# Variants of a minibinder against an Fe-S metabolism associated domain-containing protein

The target is an Fe-S metabolism associated domain-containing protein from Gemmatimonadota.

Target sequence: MSDPSDLPPTLARTLRQFRLLGREDKMQALLAWSKKLEPLPERFATLDRAAFTVPECQTRVDIFPERQADGTMHFYADVNARQSPTVAAVLAITFAAVNDQPPSVTLALPSDYVRLLMTDIGLGAREAGLAAMVARLKRFATDPTPAAVSPPSP

Starting minibinder: SLKELLEAVDDTIIYVGFLMENAESVVMLLPELVRENPELNALVKEFDKYLKKHNKAVAKNDYEKIFKYGDKIFKAYKKMRRVVKAN

Here is the predicted structure of the unmutated complex.
């Protein structure tokens, strides 16, 4: 089990808060987080989604990386919180910890942090998709271009 | 206000989504208990019945029914968790 002190400070704080909560209170906290996901900017809404889709998720989940001018990452997602509230909540929590940070912060995410957040909450069929989302974030932190397609040079 | 009502409706729909995901986990992880326990089997069917009614209400923007069936879904879910804990 990963030590919370080795996590990005924001994620470590969130995990400590979740550890204090019973099941019902965790579900209420996840509801609040699921509403915090940024709206998808227009520049992503018309892209061919195939390179950004997380295929392991049972519902439509697209993750869009952006390498900012200062070298930090900013991730966006397109996910329907009404249909996929756990995914929306996990992404919102994760983005709060890694957005506008160096790629190394994303790469340092423990592979099992989602299980730590979801202690006492069933992951069910979502577990493989949630793990794939974390792996996809790390791949994008290493190389923000999709594997099969390179963006045009500035 | 209308904004507060629409936020409450959206919160209810999202929360029902969490309950649906958790109920699916019970069925997937404990399939023999669901088959062999008549109370749990009946509760899963009750949950599904109210979920269908809730989804119809969402499609119609029938806010009163969204809240009504959201509450019934939550109560069925709590009973399911009690039965699972007892076994």

All structures and binding effects described here are computed predictions, not experimental measurements.

## Trial 1: I14L

With I14L, predicted affinity falls sharply from that of the starting design, which serves as the initial reference. I14, on binder helix 1, rests against target L31, K35, A81 and R82, whereas the leucine variant cannot be placed reliably on the target. Both side chains are hydrophobic and equal in size, so the site probably depends on the β-branched shape of isoleucine.

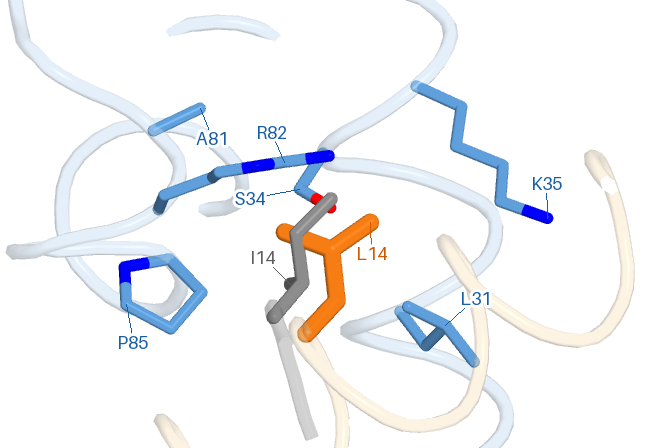
I14L near target L31, K35, A81 and R82, with the old side chain in gray, the new one in orange and target residues in blue. The close-ups each come from a single predicted structure, whose polar contacts are dashed; a bond that most other predictions lack is treated as absent in the text.

## Trial 2: I13M

I13M is far inferior to the reference by the score. The helix 1 isoleucine lies against target R82, a loop residue, and with methionine no dependable binding mode emerges. A compact, rigid side chain may support the aliphatic stem of the arginine better than a long, flexible one.

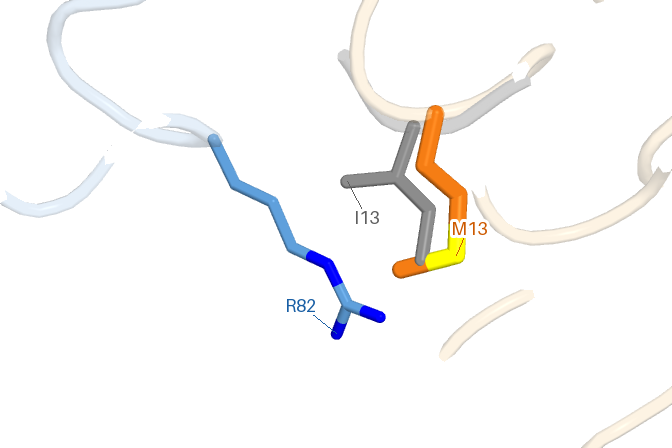
I13M beside target R82.

## Trial 3: D10M

Predicted affinity drops steeply with D10M, and the reference stands. D10 forms a salt bridge from helix 1 to target R82, while the variant's position on the target is uncertain. Methionine cannot offset the arginine's charge, which plausibly accounts for the loss.

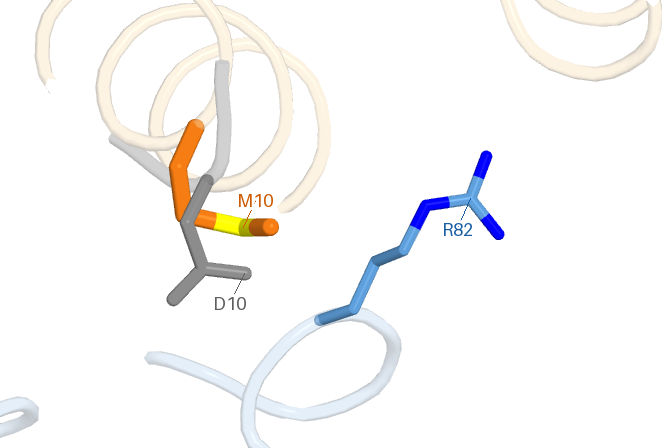
D10M with target R82.

## Trial 4: D10E+N22Y

D10E+N22Y raises predicted affinity greatly and becomes the reference. E10 preserves the salt bridge to target R82 with a longer side chain. Further along helix 1, N22 donates or accepts a hydrogen bond with target R23, whereas Y22 only grazes target loop residues I121 and L123. Binder L19 also loses its packing against target M27. These contacts do not readily explain so large a gain, and neither change can be credited alone.

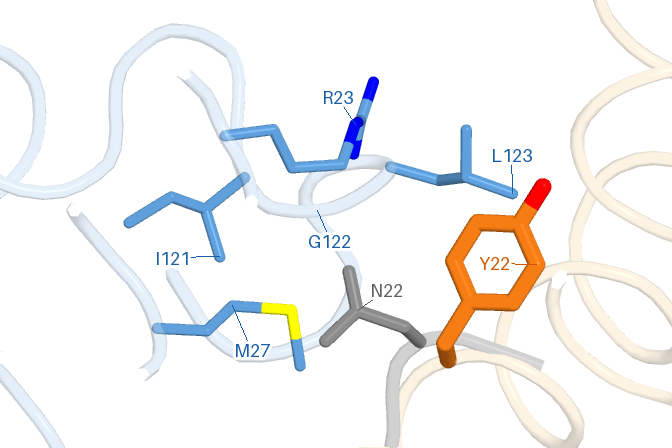
N22Y among target R23, M27, I121, G122 and L123.

## Trial 5: K85D

K85D leaves predicted affinity essentially unchanged and is not adopted here. K85, on binder helix 4, has no persistent partner on the target, while D85 makes a salt bridge with target R23. Binder F18 and Y22 gain contact with target S34 and G122, respectively, and binder S25 hydrogen-bonds to the backbone of target A125. An acid complements the arginine, but the added contacts bring no net benefit in this design.

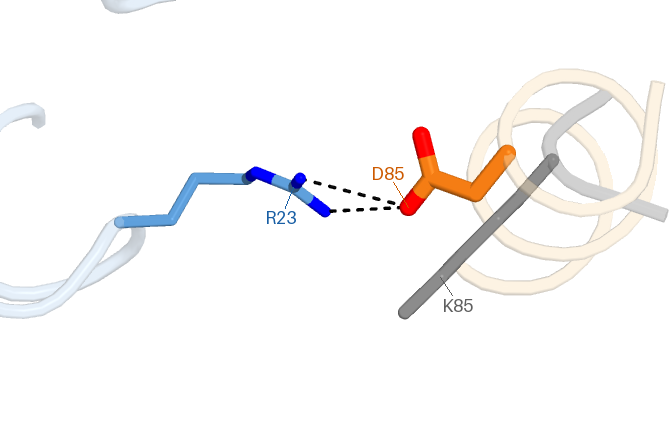
K85D next to target R23.

## Trial 6: I14D

By the score, I14D is much inferior to the reference. The variant has no well-defined placement in which to compare the isoleucine's contacts with target L31, K35, A81 and R82. Although K35 and R82 are basic, this position appears to need a closely fitting nonpolar group, and a carboxylate would be costly to bury.

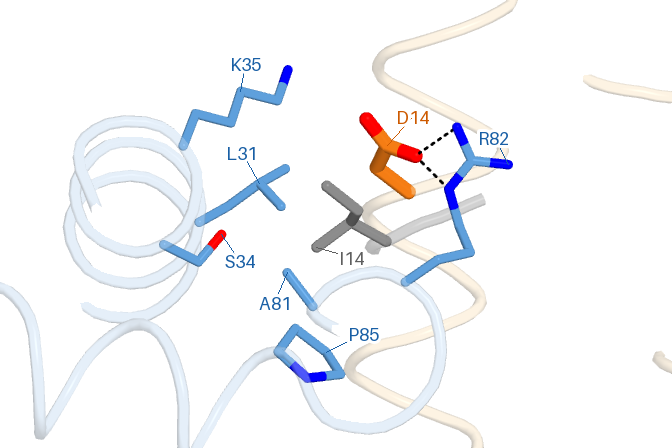
I14D surrounded by target L31, K35, A81 and R82.

## Trial 7: M20R

Predicted affinity rises with M20R, which is carried into the reference. M20, on helix 1, makes only marginal contact with target Q83, whereas R20 hydrogen-bonds to the backbone of that loop residue. A long hydrogen-bond donor probably suits the exposed backbone better than methionine does. Other gains may contribute: binder F18 meets target S34, binder F74 lies against target E24, and binder R81 forms a salt bridge with the same glutamate.

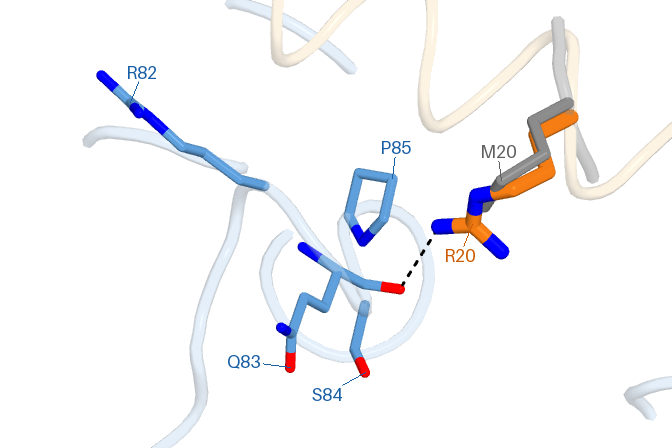
M20R alongside target R82, Q83, S84 and P85.

## Trial 8: F18L

F18L is about level with the reference by the score, so F18 stays. From helix 1, the phenylalanine covers target M27, L30, L31, S34, P85 and T86. Leucine retains L30, L31 and P85, and binder Y77 gains a hydrogen bond to target E24. Covering the nonpolar center of this patch seems sufficient, even without an aromatic ring.

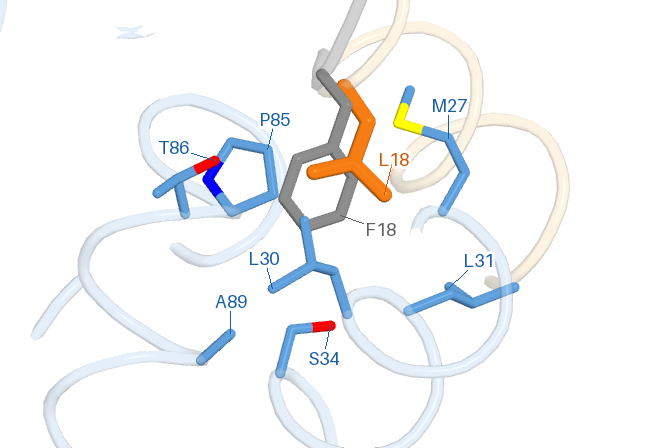
F18L facing target M27, L30, L31, S34, P85 and T86.

## Trial 9: E21L

E21L causes a large fall in predicted affinity. E21, on helix 1, lies against target P85 and R126, forms a salt bridge with R126, and hydrogen-bonds to the side chain and backbone of target T86. With leucine, the complex is no longer modelled with confidence. The likely cause is that a hydrocarbon side chain can replace none of these polar interactions.

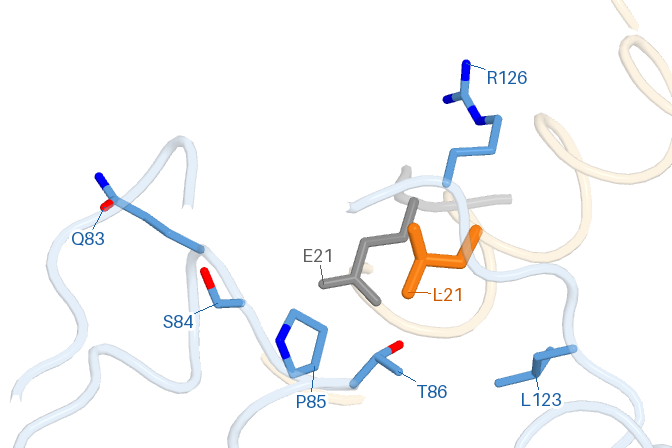
E21L near target P85, T86 and R126.

## Trial 10: F18Q

The F18Q variant is far inferior by the score and is set aside. F18 occupies the largely nonpolar patch around target L30, L31 and P85, but glutamine yields no trustworthy bound arrangement. Since leucine is tolerated at a similar size, the polarity of the amide is the probable problem.

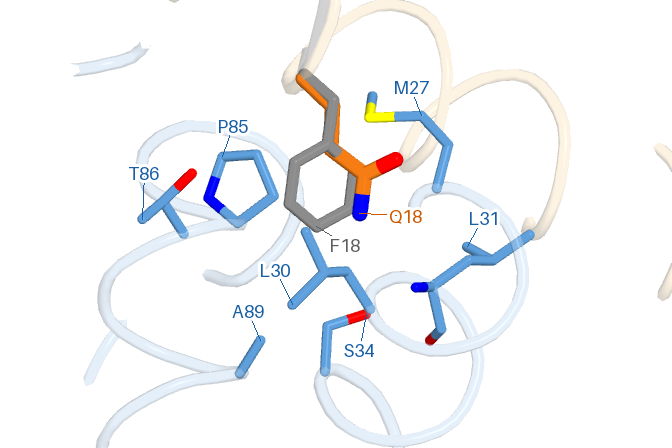
F18Q, laid onto the earlier design's pose, with target M27, L30, L31 and P85.

## Trial 11: K85D

K85D, now made in the design carrying R20, raises predicted affinity and joins the reference. As before, aspartate replaces an unengaged lysine and forms a salt bridge with target R23. This time binder Y22 and L29 settle against target L123, and binder R81 hydrogen-bonds to the backbone of target D120 while giving up its salt bridge to target E24. Binder F18 loses contact with target S34.

The R23 salt bridge also forms in trial 5, so it cannot alone explain the gain. The benefit seems to depend on the surrounding design, perhaps through closer engagement of the target's D120–L123 loop.

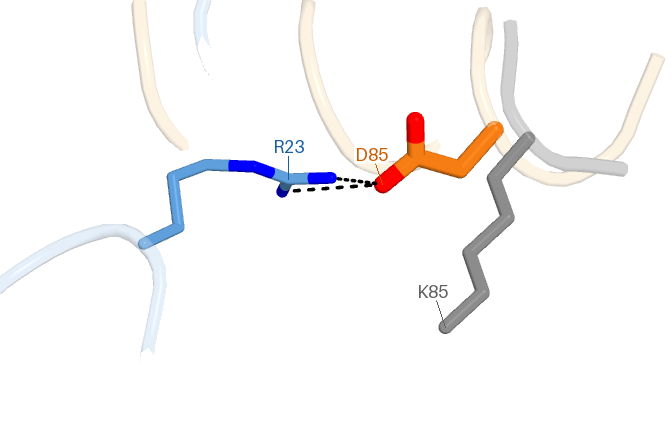
K85D opposite target R23.

## Trial 12: L19E+R20Q

Predicted affinity falls heavily with L19E+R20Q. In the reference, binder L19 brushes target M27 and binder R20 hydrogen-bonds to the backbone of target Q83. Neither replacement holds a stable contact. Binder I14 also parts from target A81, and binder R81 loses its hydrogen bond to the backbone of target I121. Glutamine may be too short to reach the loop, or an acid may be unsuitable beside M27; the trial does not separate these possibilities.

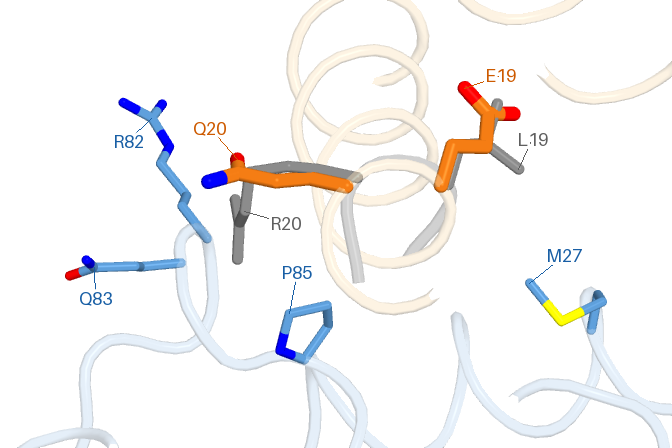
L19E+R20Q with target M27, R82, Q83 and P85.

## Trial 13: D11Y+R81N

D11Y+R81N is inferior by the score, and by a wide margin. On helix 1, Y11 keeps the contact with target L31 but exchanges a salt bridge to target K35 for a hydrogen bond to target Q28. On helix 4, N81 hydrogen-bonds to target R23 and removes a close approach of positive charges, yet lacks the arginine's hydrogen bonds to the backbone of target D120 and I121.

Binder Y22 and L29 lose their packing against target L123, while binder L19 and Y77 gain contact with target M27. The lost salt bridge, the looser hold on the loop, or both could be responsible.

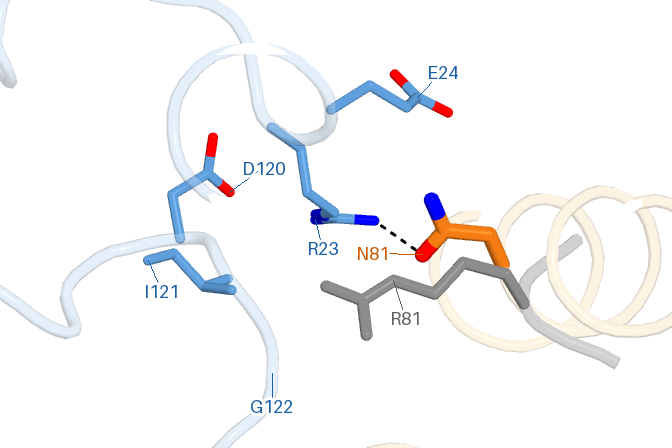
R81N among target R23, E24, D120 and I121.

## Trial 14: F18N

F18N sharply lowers predicted affinity. The phenylalanine spans target M27, L30, L31, P85 and T86, whereas the asparagine variant has no reliable bound orientation. As with glutamine, a polar amide appears poorly matched to this hydrophobic surface.

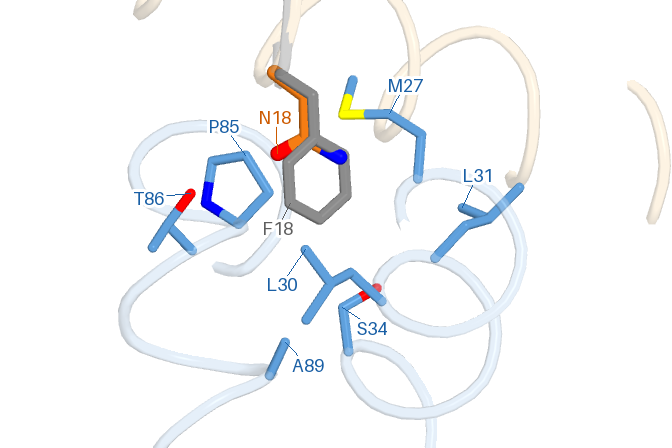
F18N, superimposed on the earlier design's pose, with target M27, L30, L31, P85 and T86.

## Trial 15: F18G

With F18G, predicted affinity falls far below the reference. Of the patch covered by phenylalanine, glycine only skims target M27 and P85. Binder I14 gains contact with target P85 and binder E21 engages target T86 more fully, but binder D11, I14 and L29 lose packing against target L31, A81 and L123, respectively. Position 18 evidently needs nonpolar bulk, as its neighbors do not seem to compensate for a missing side chain.

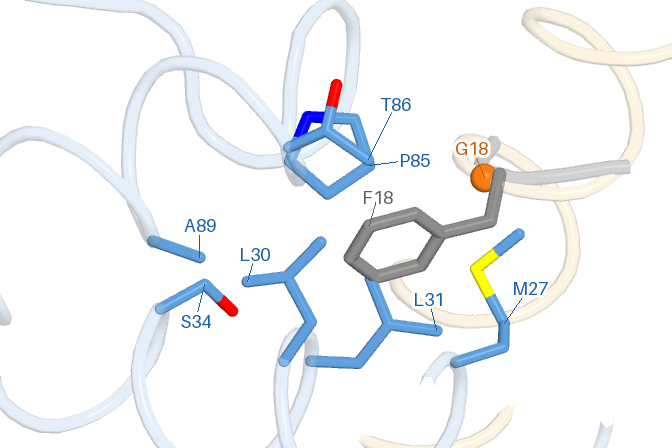
F18G beside target M27, L30, L31, P85 and T86.

## Trial 16: F18Y+E21M

F18Y+E21M is greatly inferior by the score, leaving the reference unchanged. Binder F18 and E21 engage adjoining surfaces around target P85 and T86, and the variant cannot be positioned there with any certainty. Methionine removes the carboxylate that binds target T86 and R126, which, judging from E21L, could be enough to explain the loss. Tyrosine adds a hydroxyl at a hydrophobic site, but its own effect is not isolated.

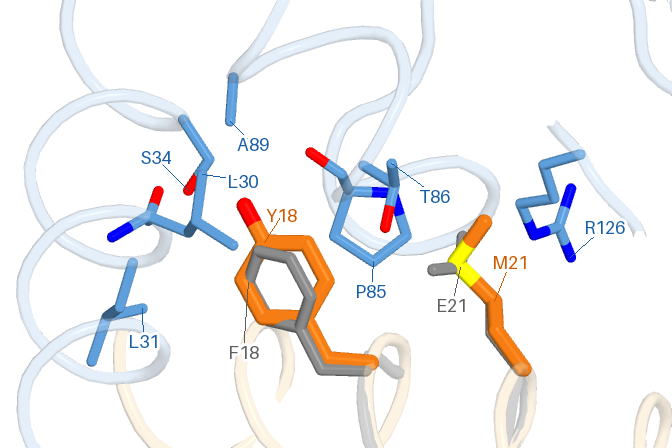
F18Y+E21M, laid onto the earlier design's pose, with target L30, L31, P85, T86 and R126.

## D10E+M20R+N22Y+K85D

The best design overall is that of trial 11, carrying D10E+M20R+N22Y+K85D. Its predicted affinity is far above that of the starting design, and its interface is modelled with confidence.

Final sequence: SLKELLEAVEDTIIYVGFLREYAESVVMLLPELVRENPELNALVKEFDKYLKKHNKAVAKNDYEKIFKYGDKIFKAYKKMRRVVDAN

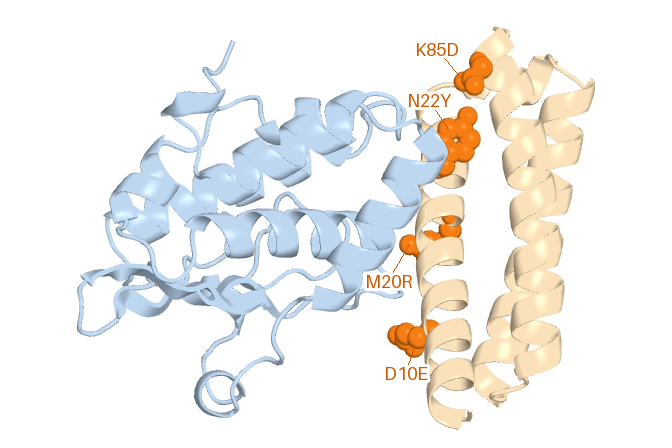
The whole final complex, with the target in pale blue, the binder in pale orange and the side chains changed by D10E+M20R+N22Y+K85D as orange spheres.

## What the predictions favor for this target

Binder helix 1 carries the core of the modelled interface. The predictions favor isoleucine at position 13, against target R82, and at position 14, against target L31, K35, A81 and R82. Position 18 needs a sizeable hydrophobic side chain, phenylalanine or leucine, over target L30, L31 and P85.

Around this core, binder acids pair with target bases: position 10 with R82, position 11 with K35, and glutamate at position 21 with R126, alongside its hydrogen bond to target T86. Arginine is favored at position 20, where it reaches the backbone of target Q83. Binder Y22, S25, V26 and L29 gather around target L123, although Y22 is tested only together with E10.

On helix 4, binder R81 holds the backbone of target D120 and I121, and binder K78 pairs with target E24. Aspartate at position 85 complements target R23, with a benefit that depends on context.

The predictions argue against reshaping either isoleucine, placing a polar amide or glycine at position 18, and replacing the acids at positions 10 or 21 with nonpolar residues. They also disfavor L19E+R20Q and D11Y+R81N, for which the evidence applies only to the pairs.